A binder for this site on NsrR, an HTH-type transcriptional repressor from Fusobacterium, faces a mixed chemical problem: it must cover a long, largely nonpolar surface of helices and loops while accommodating the charged side chains scattered along it. The starting design is a 72-residue minibinder that meets this surface with two helices.

Target sequence: MRIKNEIEYVIRILLYLTKYGENRIVSSNEISDAENIPHLFSLRILKKLEKAGLVKIYKGARGGYQLTKPSEEITLRDAVETIEPVICIKDCLGNLEACNLRKGDCAVHRAFNGIQREFIRALESRNFKELAEETYHDD

Starting binder sequence: SRKARIRREMREILRILQETYERMERLARILERVLGRPGRPVADEIKDAIARVARIILRELAEEEAALRRMN

The predicted pose of the binder on its target:
Amino acid sequence: MRIKNEIEYVIRILLYLTKYGENRIVSSNEISDAENIPHLFSLRILKKLEKAGLVKIYKGARGGYQLTKPSEEITLRDAVETIEPVICIKDCLGNLEACNLRKGDCAVHRAFNGIQREFIRALESRNFKELAEETYHDD
Amino acid sequence: SRKARIRREMREILRILQETYERMERLARILERVLGRPGRPVADEIKDAIARVARIILRELAEEEAALRRMN
């Protein structure tokens, strides 16, 4: 199971819950069948979504899953962070001797910090309410 | 040596850049695939950011290499 597949399934599950689960609790079987996701895999993803605070688990015979907050408050950043941290580049850079070679000018640190900020901005630019309205047209 | 240590750091920066590029490009492809047309603007922003930062970092590494050659 590769990490890129998990992010895809996170997005598909969030879209489904946004469109079809706003006012009801949705079972994992319904999600798995509708999105063609192996049932065990969908349960793993839903557990990760619960740990991320995006989905609440309801126990019992009529149990299932529901978003914890309005879909317009859930972004693509939230979806990605369910599987992996927002790409954090600062720990990779550490203290670089190369930055001291040209005192007072560490363009490498600035460039990596800039890409992190632009990446976050792009992922936060769209929310799941908007995405669901645009992805499902022919119901 | 100091020179050798700086060259090792430059190789590490390139490795990190390549890993970052690959992760962001993969995510851009996922967004296009899963979201279709609505995902394209976000994917395009990610691709543009990758290209811009890669260009800056590669330029800085070339300048550092030139400076290292003059450290004789």

All structures and binding effects described here are computed, not measured. Each trial makes changes to the best binder so far, called the template, and is compared with it.

In trial 1, what follows from changing arginine 23 to tryptophan and isoleucine 46 to valine?

Result: Predicted affinity falls sharply. Binder position 23 trades a salt bridge with target Glu84 for packing against Val80, Glu84 and Phe119, while position 46 moves from target Phe119 to Leu76. The whole binder shifts, perhaps to accommodate the bulky ring.

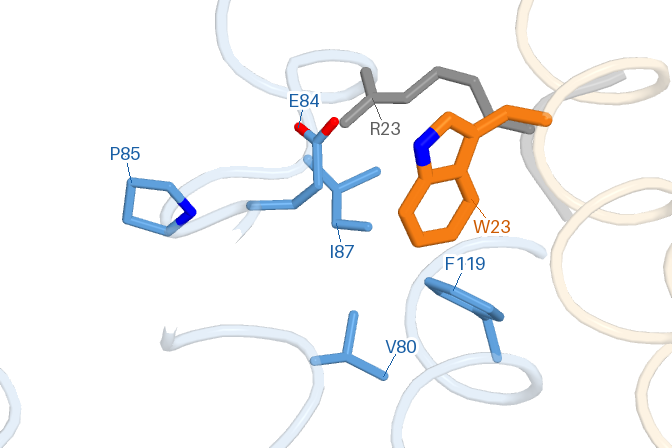
Arginine 23 to tryptophan, with the old side chain gray, the new one orange, and target residues including Val80, Glu84 and Phe119 blue. Only one of the repeated predictions is pictured each time, with dashes for its possible hydrogen bonds; only those that persist from model to model count as bonds in the text.

How does the binder fare in trial 2, with arginine 26 to glutamate and valine 34 to isoleucine?

Result: The modelled interface deteriorates severely. In the template, Arg26 lies against target Lys4, and Val34 against target Glu8 and Ile11. The variant cannot be placed reliably, so there are no new contacts to explain the loss.

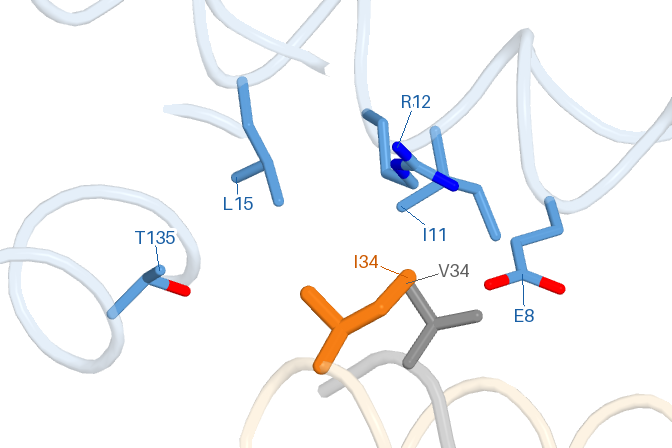
Valine 34 to isoleucine, with target Glu8, Ile11 and Leu15.

Trial 3 changes arginine 23 to asparagine and valine 42 to aspartate. What happens?

Result: The pair is computed to be highly unfavorable, and no dependable pose emerges. Asparagine cannot keep the salt bridge to target Glu84, and aspartate brings a charge where valine meets target Leu76 and Ala122. Either could be costly.

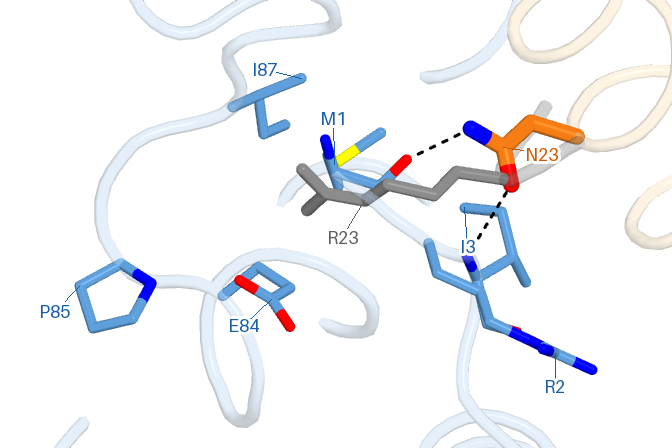
Arginine 23 to asparagine, with target Ile3, Glu84 and Pro85.

What is the effect of arginine 5 to alanine with arginine 33 to proline in trial 4?

Result: These changes are predicted to diminish binding greatly, leaving the binder's placement uncertain. They remove salt bridges to target Glu97 and Glu8, respectively. Proline, lacking a backbone amide hydrogen, may also disrupt the binder's first helix.

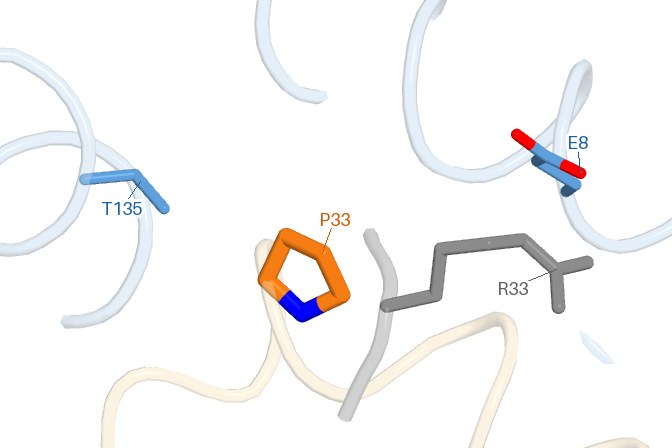
Arginine 33 to proline, laid onto the template's pose, with target Glu8 and Thr135.

Trial 5 changes isoleucine 46 to leucine and valine 53 to histidine. How does the interface respond?

Result: The modelled interface improves, and this variant becomes the template. On the binder's second helix, Leu46 retains the contact with target Phe119. His53 keeps valine's contacts with target Ala111 and Ile115, adds Gly114 and hydrogen-bonds to Glu118. A ring that both packs and makes a polar bond plausibly suits this spot, though the leucine may contribute too.

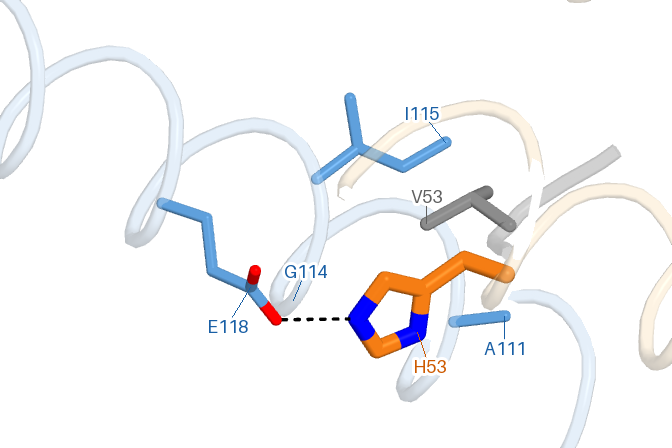
Valine 53 to histidine, with target Ala111, Gly114, Ile115 and Glu118.

What do arginine 5 to tyrosine and glutamate 9 to arginine do in trial 6?

Result: Predicted affinity is about the same, and the template stays. Binder position 5 only grazes the target in either form. Arg9 gives up glutamate's packing and its hydrogen bonds to the backbone of target Glu97 and Ala98. The contacts do not explain why this costs so little.

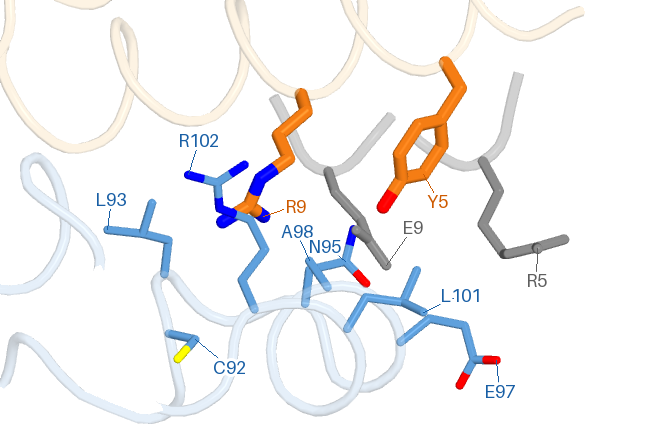
Glutamate 9 to arginine and arginine 5 to tyrosine, with target Asn95, Glu97, Ala98 and Arg102.

In trial 7, what comes of arginine 23 to valine and glutamate 64 to valine?

Result: Predicted affinity falls. Binder Val23 touches target Met1 and Ile3 but loses arginine's salt bridge to Glu84 and hydrogen bond to the Pro85 backbone. Binder Val64 replaces a salt bridge to target Arg102 with packing against Ala98 and Arg102. The new packing apparently does not cover the combined losses.

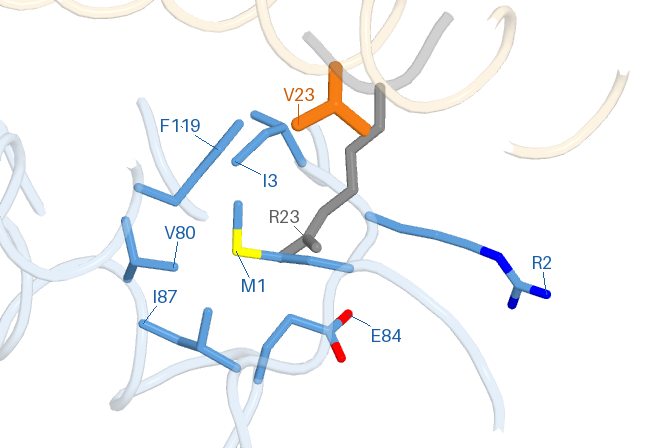
Arginine 23 to valine, with target Met1, Ile3 and Glu84.

Trial 8 pairs isoleucine 30 to tryptophan with alanine 49 to asparagine. What is the outcome?

Result: The changes are computed to be strongly unfavorable. Binder Trp30 keeps target Ile7 and exchanges Glu8 for Ile11 and Val80, while Asn49 adds a hydrogen bond to its target neighbor Glu118. Elsewhere, hydrogen bonds to target Pro85 and Arg126 disappear, suggesting that the larger side chains disturb the surrounding fit.

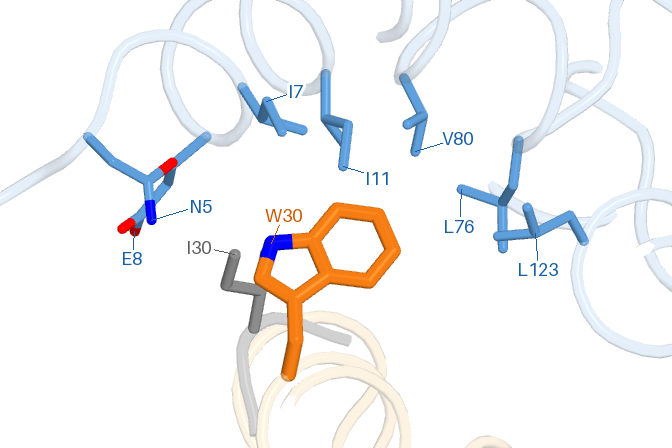
Isoleucine 30 to tryptophan, with target Ile7, Glu8, Ile11 and Val80.

How do isoleucine 50 to phenylalanine and glutamate 64 to isoleucine perform in trial 9?

Result: Together they are predicted to boost binding, and both enter the template. Binder Phe50 rests against target Ile115 and Phe119, which isoleucine scarcely reaches, so the ring probably fills nonpolar space. Binder Ile64 trades the salt bridge to target Arg102 for packing against Ala98 and Arg102. Valine makes the same trade in trial 7, so that exchange does not guarantee a gain.

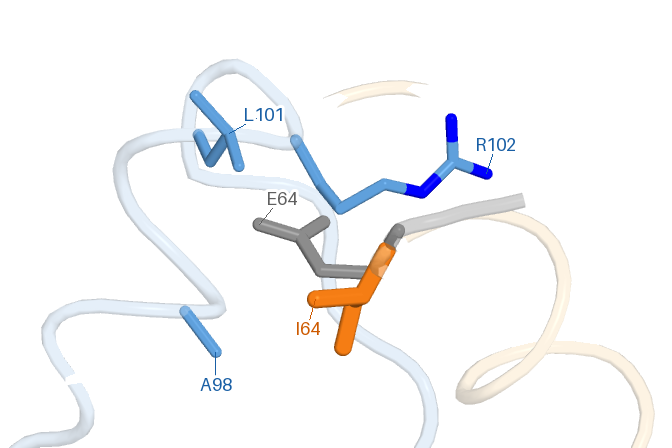
Glutamate 64 to isoleucine, with target Ala98, Leu101 and Arg102.

What happens in trial 10, with arginine 26 to glutamate and proline 38 to alanine?

Result: The modelled interface holds level, and neither change is kept. Binder Glu26 loses a salt bridge to target Glu84 but still meets Lys4. Ala38 preserves proline's backbone hydrogen bond to target Arg126 and its contact with Glu134. Tolerance of Glu26 here casts suspicion on binder Ile34 in trial 2, although the templates differ.

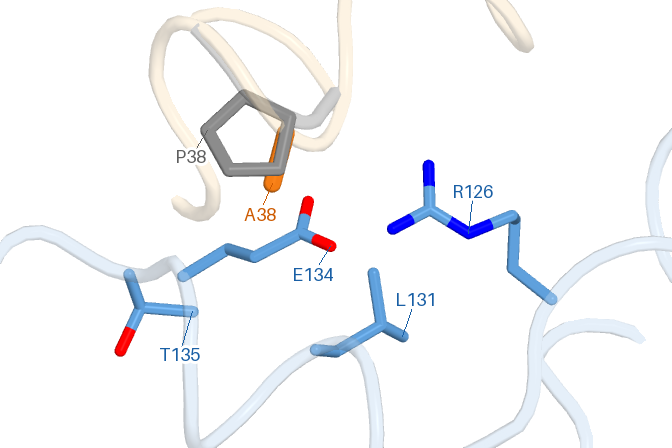
Proline 38 to alanine, with target Arg126, Leu131 and Glu134.

Trial 11 changes histidine 53 to leucine and alanine 67 to tryptophan. What follows?

Result: Predicted affinity falls steeply. Binder Leu53 covers the same nonpolar patch as histidine but cannot hydrogen-bond to target Glu118. Trp67 only brushes target Leu101, against which alanine packs, and binder Leu68 loses that contact too. Either site could account for the decline.

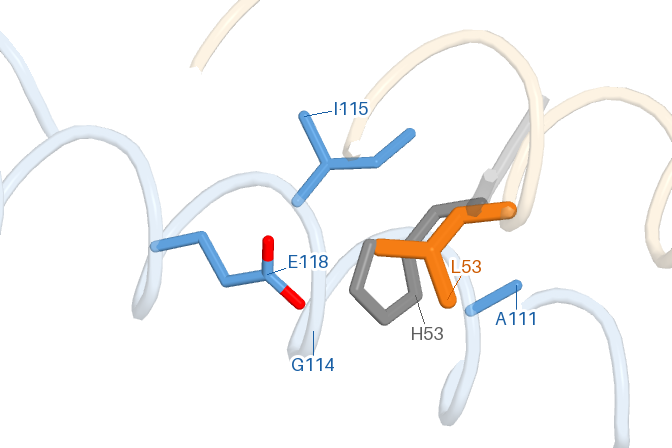
Histidine 53 to leucine, with target Ala111, Gly114, Ile115 and Glu118.

In trial 12, what is the effect of leucine 35 to phenylalanine and alanine 67 to tyrosine?

Result: The pair is computed to be roughly neutral, so the template stands. Binder Phe35 adds target Leu15 to the existing contacts with Ile11, Leu76 and Leu131, and Tyr67 stays against target Leu101. Packing lost at binder Ile64 and Met71 may offset any gain.

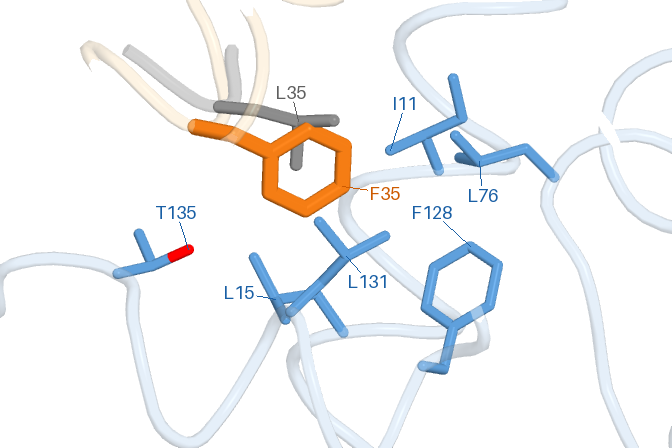
Leucine 35 to phenylalanine, with target Ile11, Leu15, Leu76 and Leu131.

How does trial 13 turn out, with isoleucine 16 to aspartate and proline 38 to alanine?

Result: Predicted affinity hardly moves, and the template is retained. Binder Asp16 keeps target Phe112 but loses Cys92 and Leu93. Ala38 still touches target Glu134, this time without the bond to Arg126. Binder position 16 may be exposed enough for a charge to remain hydrated.

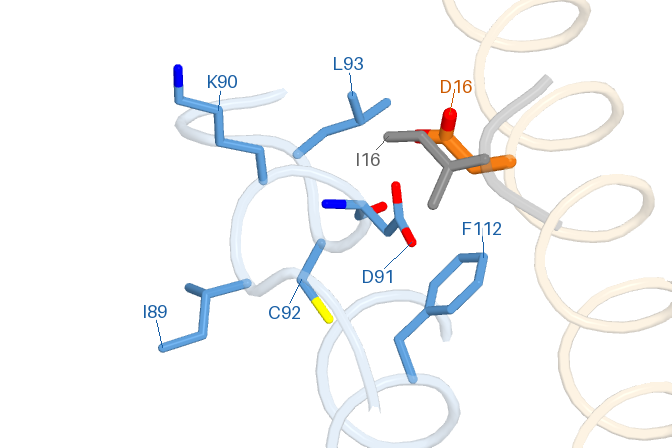
Isoleucine 16 to aspartate, with target Cys92, Leu93 and Phe112.

Trial 14 combines arginine 26 to glutamate with isoleucine 56 to valine. How does it compare?

Result: Predicted binding is essentially unchanged, and neither change carries forward. Binder Glu26 again keeps target Lys4 while forfeiting the bridge to Glu84. The shorter Val56 still reaches target Ala111, so isoleucine's extra carbon seems dispensable.

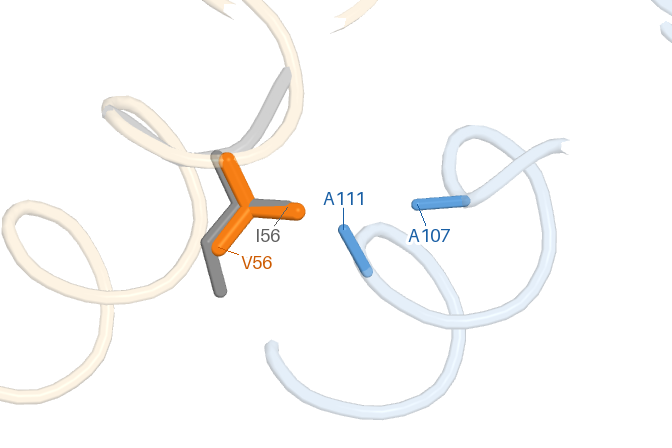
Isoleucine 56 to valine, with target Ala107 and Ala111.

What do threonine 20 to isoleucine and glutamate 45 to glutamine do in trial 15?

Result: The modelled interface is about as good as before, leaving the template in place. Binder Ile20 packs against target Ile89, Phe112 and Phe119, where threonine makes only glancing contact with the surface. Gln45, like glutamate, meets target Ala122. It is unclear why the added packing brings no benefit.

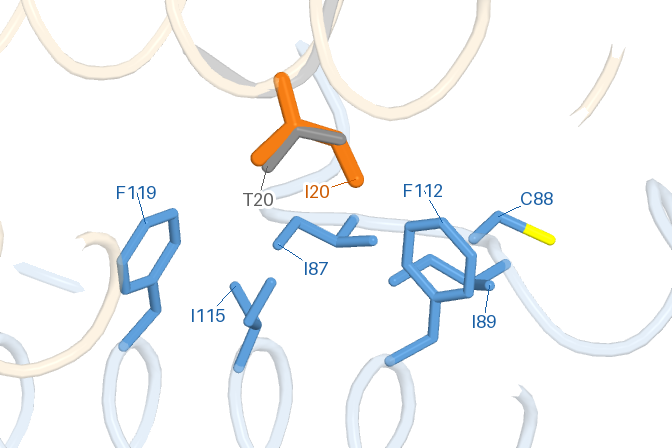
Threonine 20 to isoleucine, with target Ile89, Phe112 and Phe119.

In trial 16, what comes of isoleucine 6 to histidine and alanine 49 to lysine?

Result: The combination is predicted to diminish binding severely. Binder His6 has no stable partner, whereas isoleucine lies against target Glu97, Ala98 and Leu101. Position 49 leaves target Glu118 and Phe119 for Ala122, and the binder shifts. Lost nonpolar packing, crowding by lysine, or both may be responsible.

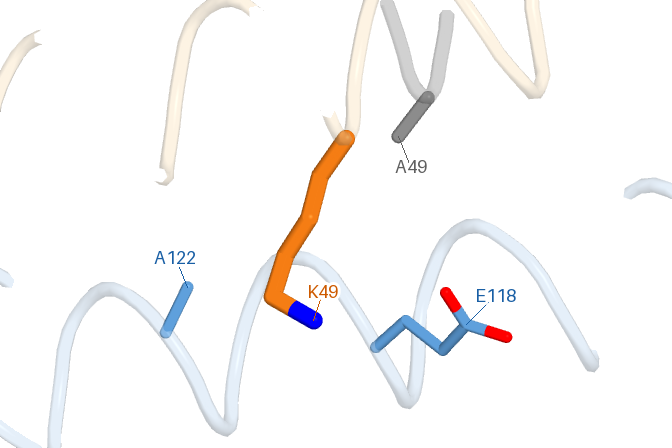
Alanine 49 to lysine, with the old binder laid onto the new pose beside target Glu118 and Ala122.

Trial 17 changes leucine 46 to isoleucine and histidine 53 to serine. What happens?

Result: The modelled interface deteriorates. Binder Ile46 still meets target Phe119, but binder Ala49 and Phe50 no longer do. Ser53 hydrogen-bonds to the backbone of target Ala111 while losing Gly114 and Glu118. This suggests that a small polar side chain cannot replace histidine's reach, though the two changes are not separated.

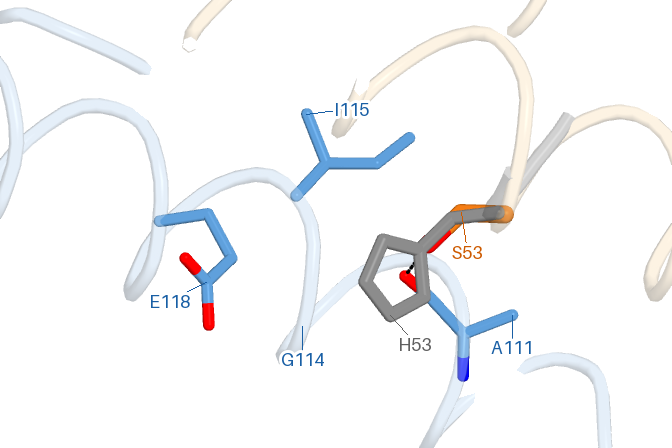
Histidine 53 to serine, with target Ala111, Gly114, Ile115 and Glu118.

How does the binder fare in trial 18, with isoleucine 16 to glutamate and arginine 26 to glutamate?

Result: Predicted affinity stays about level, and the template remains. Binder Glu16 keeps target Leu93 and Phe112 and exchanges Cys92 for Lys90. Glu26 puts a like charge near target Glu84, in place of a salt bridge. Water may screen these charges.

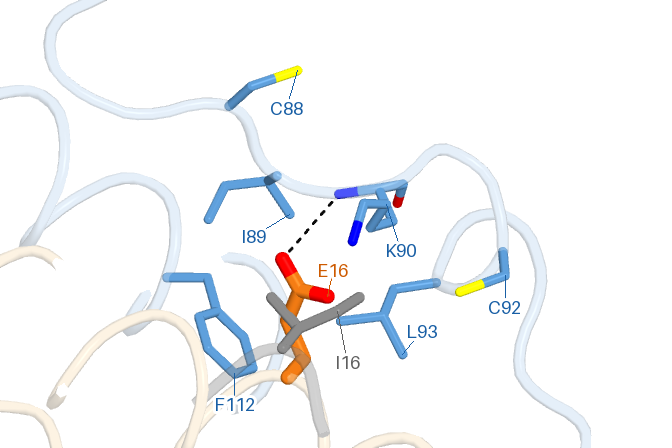
Isoleucine 16 to glutamate, with target Lys90, Leu93 and Phe112.

The best design overall comes from trial 9, and its predicted binding is far better than the start's, with a confidently modelled interface. It carries isoleucine 46 to leucine, isoleucine 50 to phenylalanine, valine 53 to histidine and glutamate 64 to isoleucine.

Final binder sequence: SRKARIRREMREILRILQETYERMERLARILERVLGRPGRPVADELKDAFARHARIILRELAEIEAALRRMN

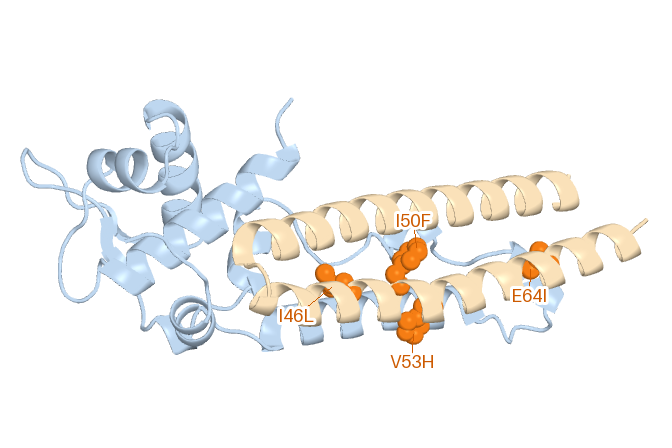
The final complex, with the target pale blue, the binder pale orange and the side chains that differ from the start as orange spheres.

The predictions favor a nonpolar binder face with well-placed polar partners, although every trial pairs two changes, so single-position preferences are inferences. On the second helix, they favor Leu46 and aromatic Phe50 against target Phe119, and His53 packing against target Ile115 while bonding to Glu118. Position 49 appears best kept small, and nonpolar Ile64 fits beside target Ala98 and Arg102. On the first helix, the favored design keeps aliphatic side chains at 6, 13, 27, 30 and 34, with Arg23 bonding to the backbone of target Pro85 and Arg33 pairing with target Glu8. Binder positions 16, 26 and 38 repeatedly tolerate substitution.

The models argue against replacing binder Arg23 or His53, enlarging positions 30, 34 or 49, putting polar or charged groups at 6 or 42, and placing proline within the first helix. Added bulk is expected to help only where it fills space without disturbing the neighboring contacts.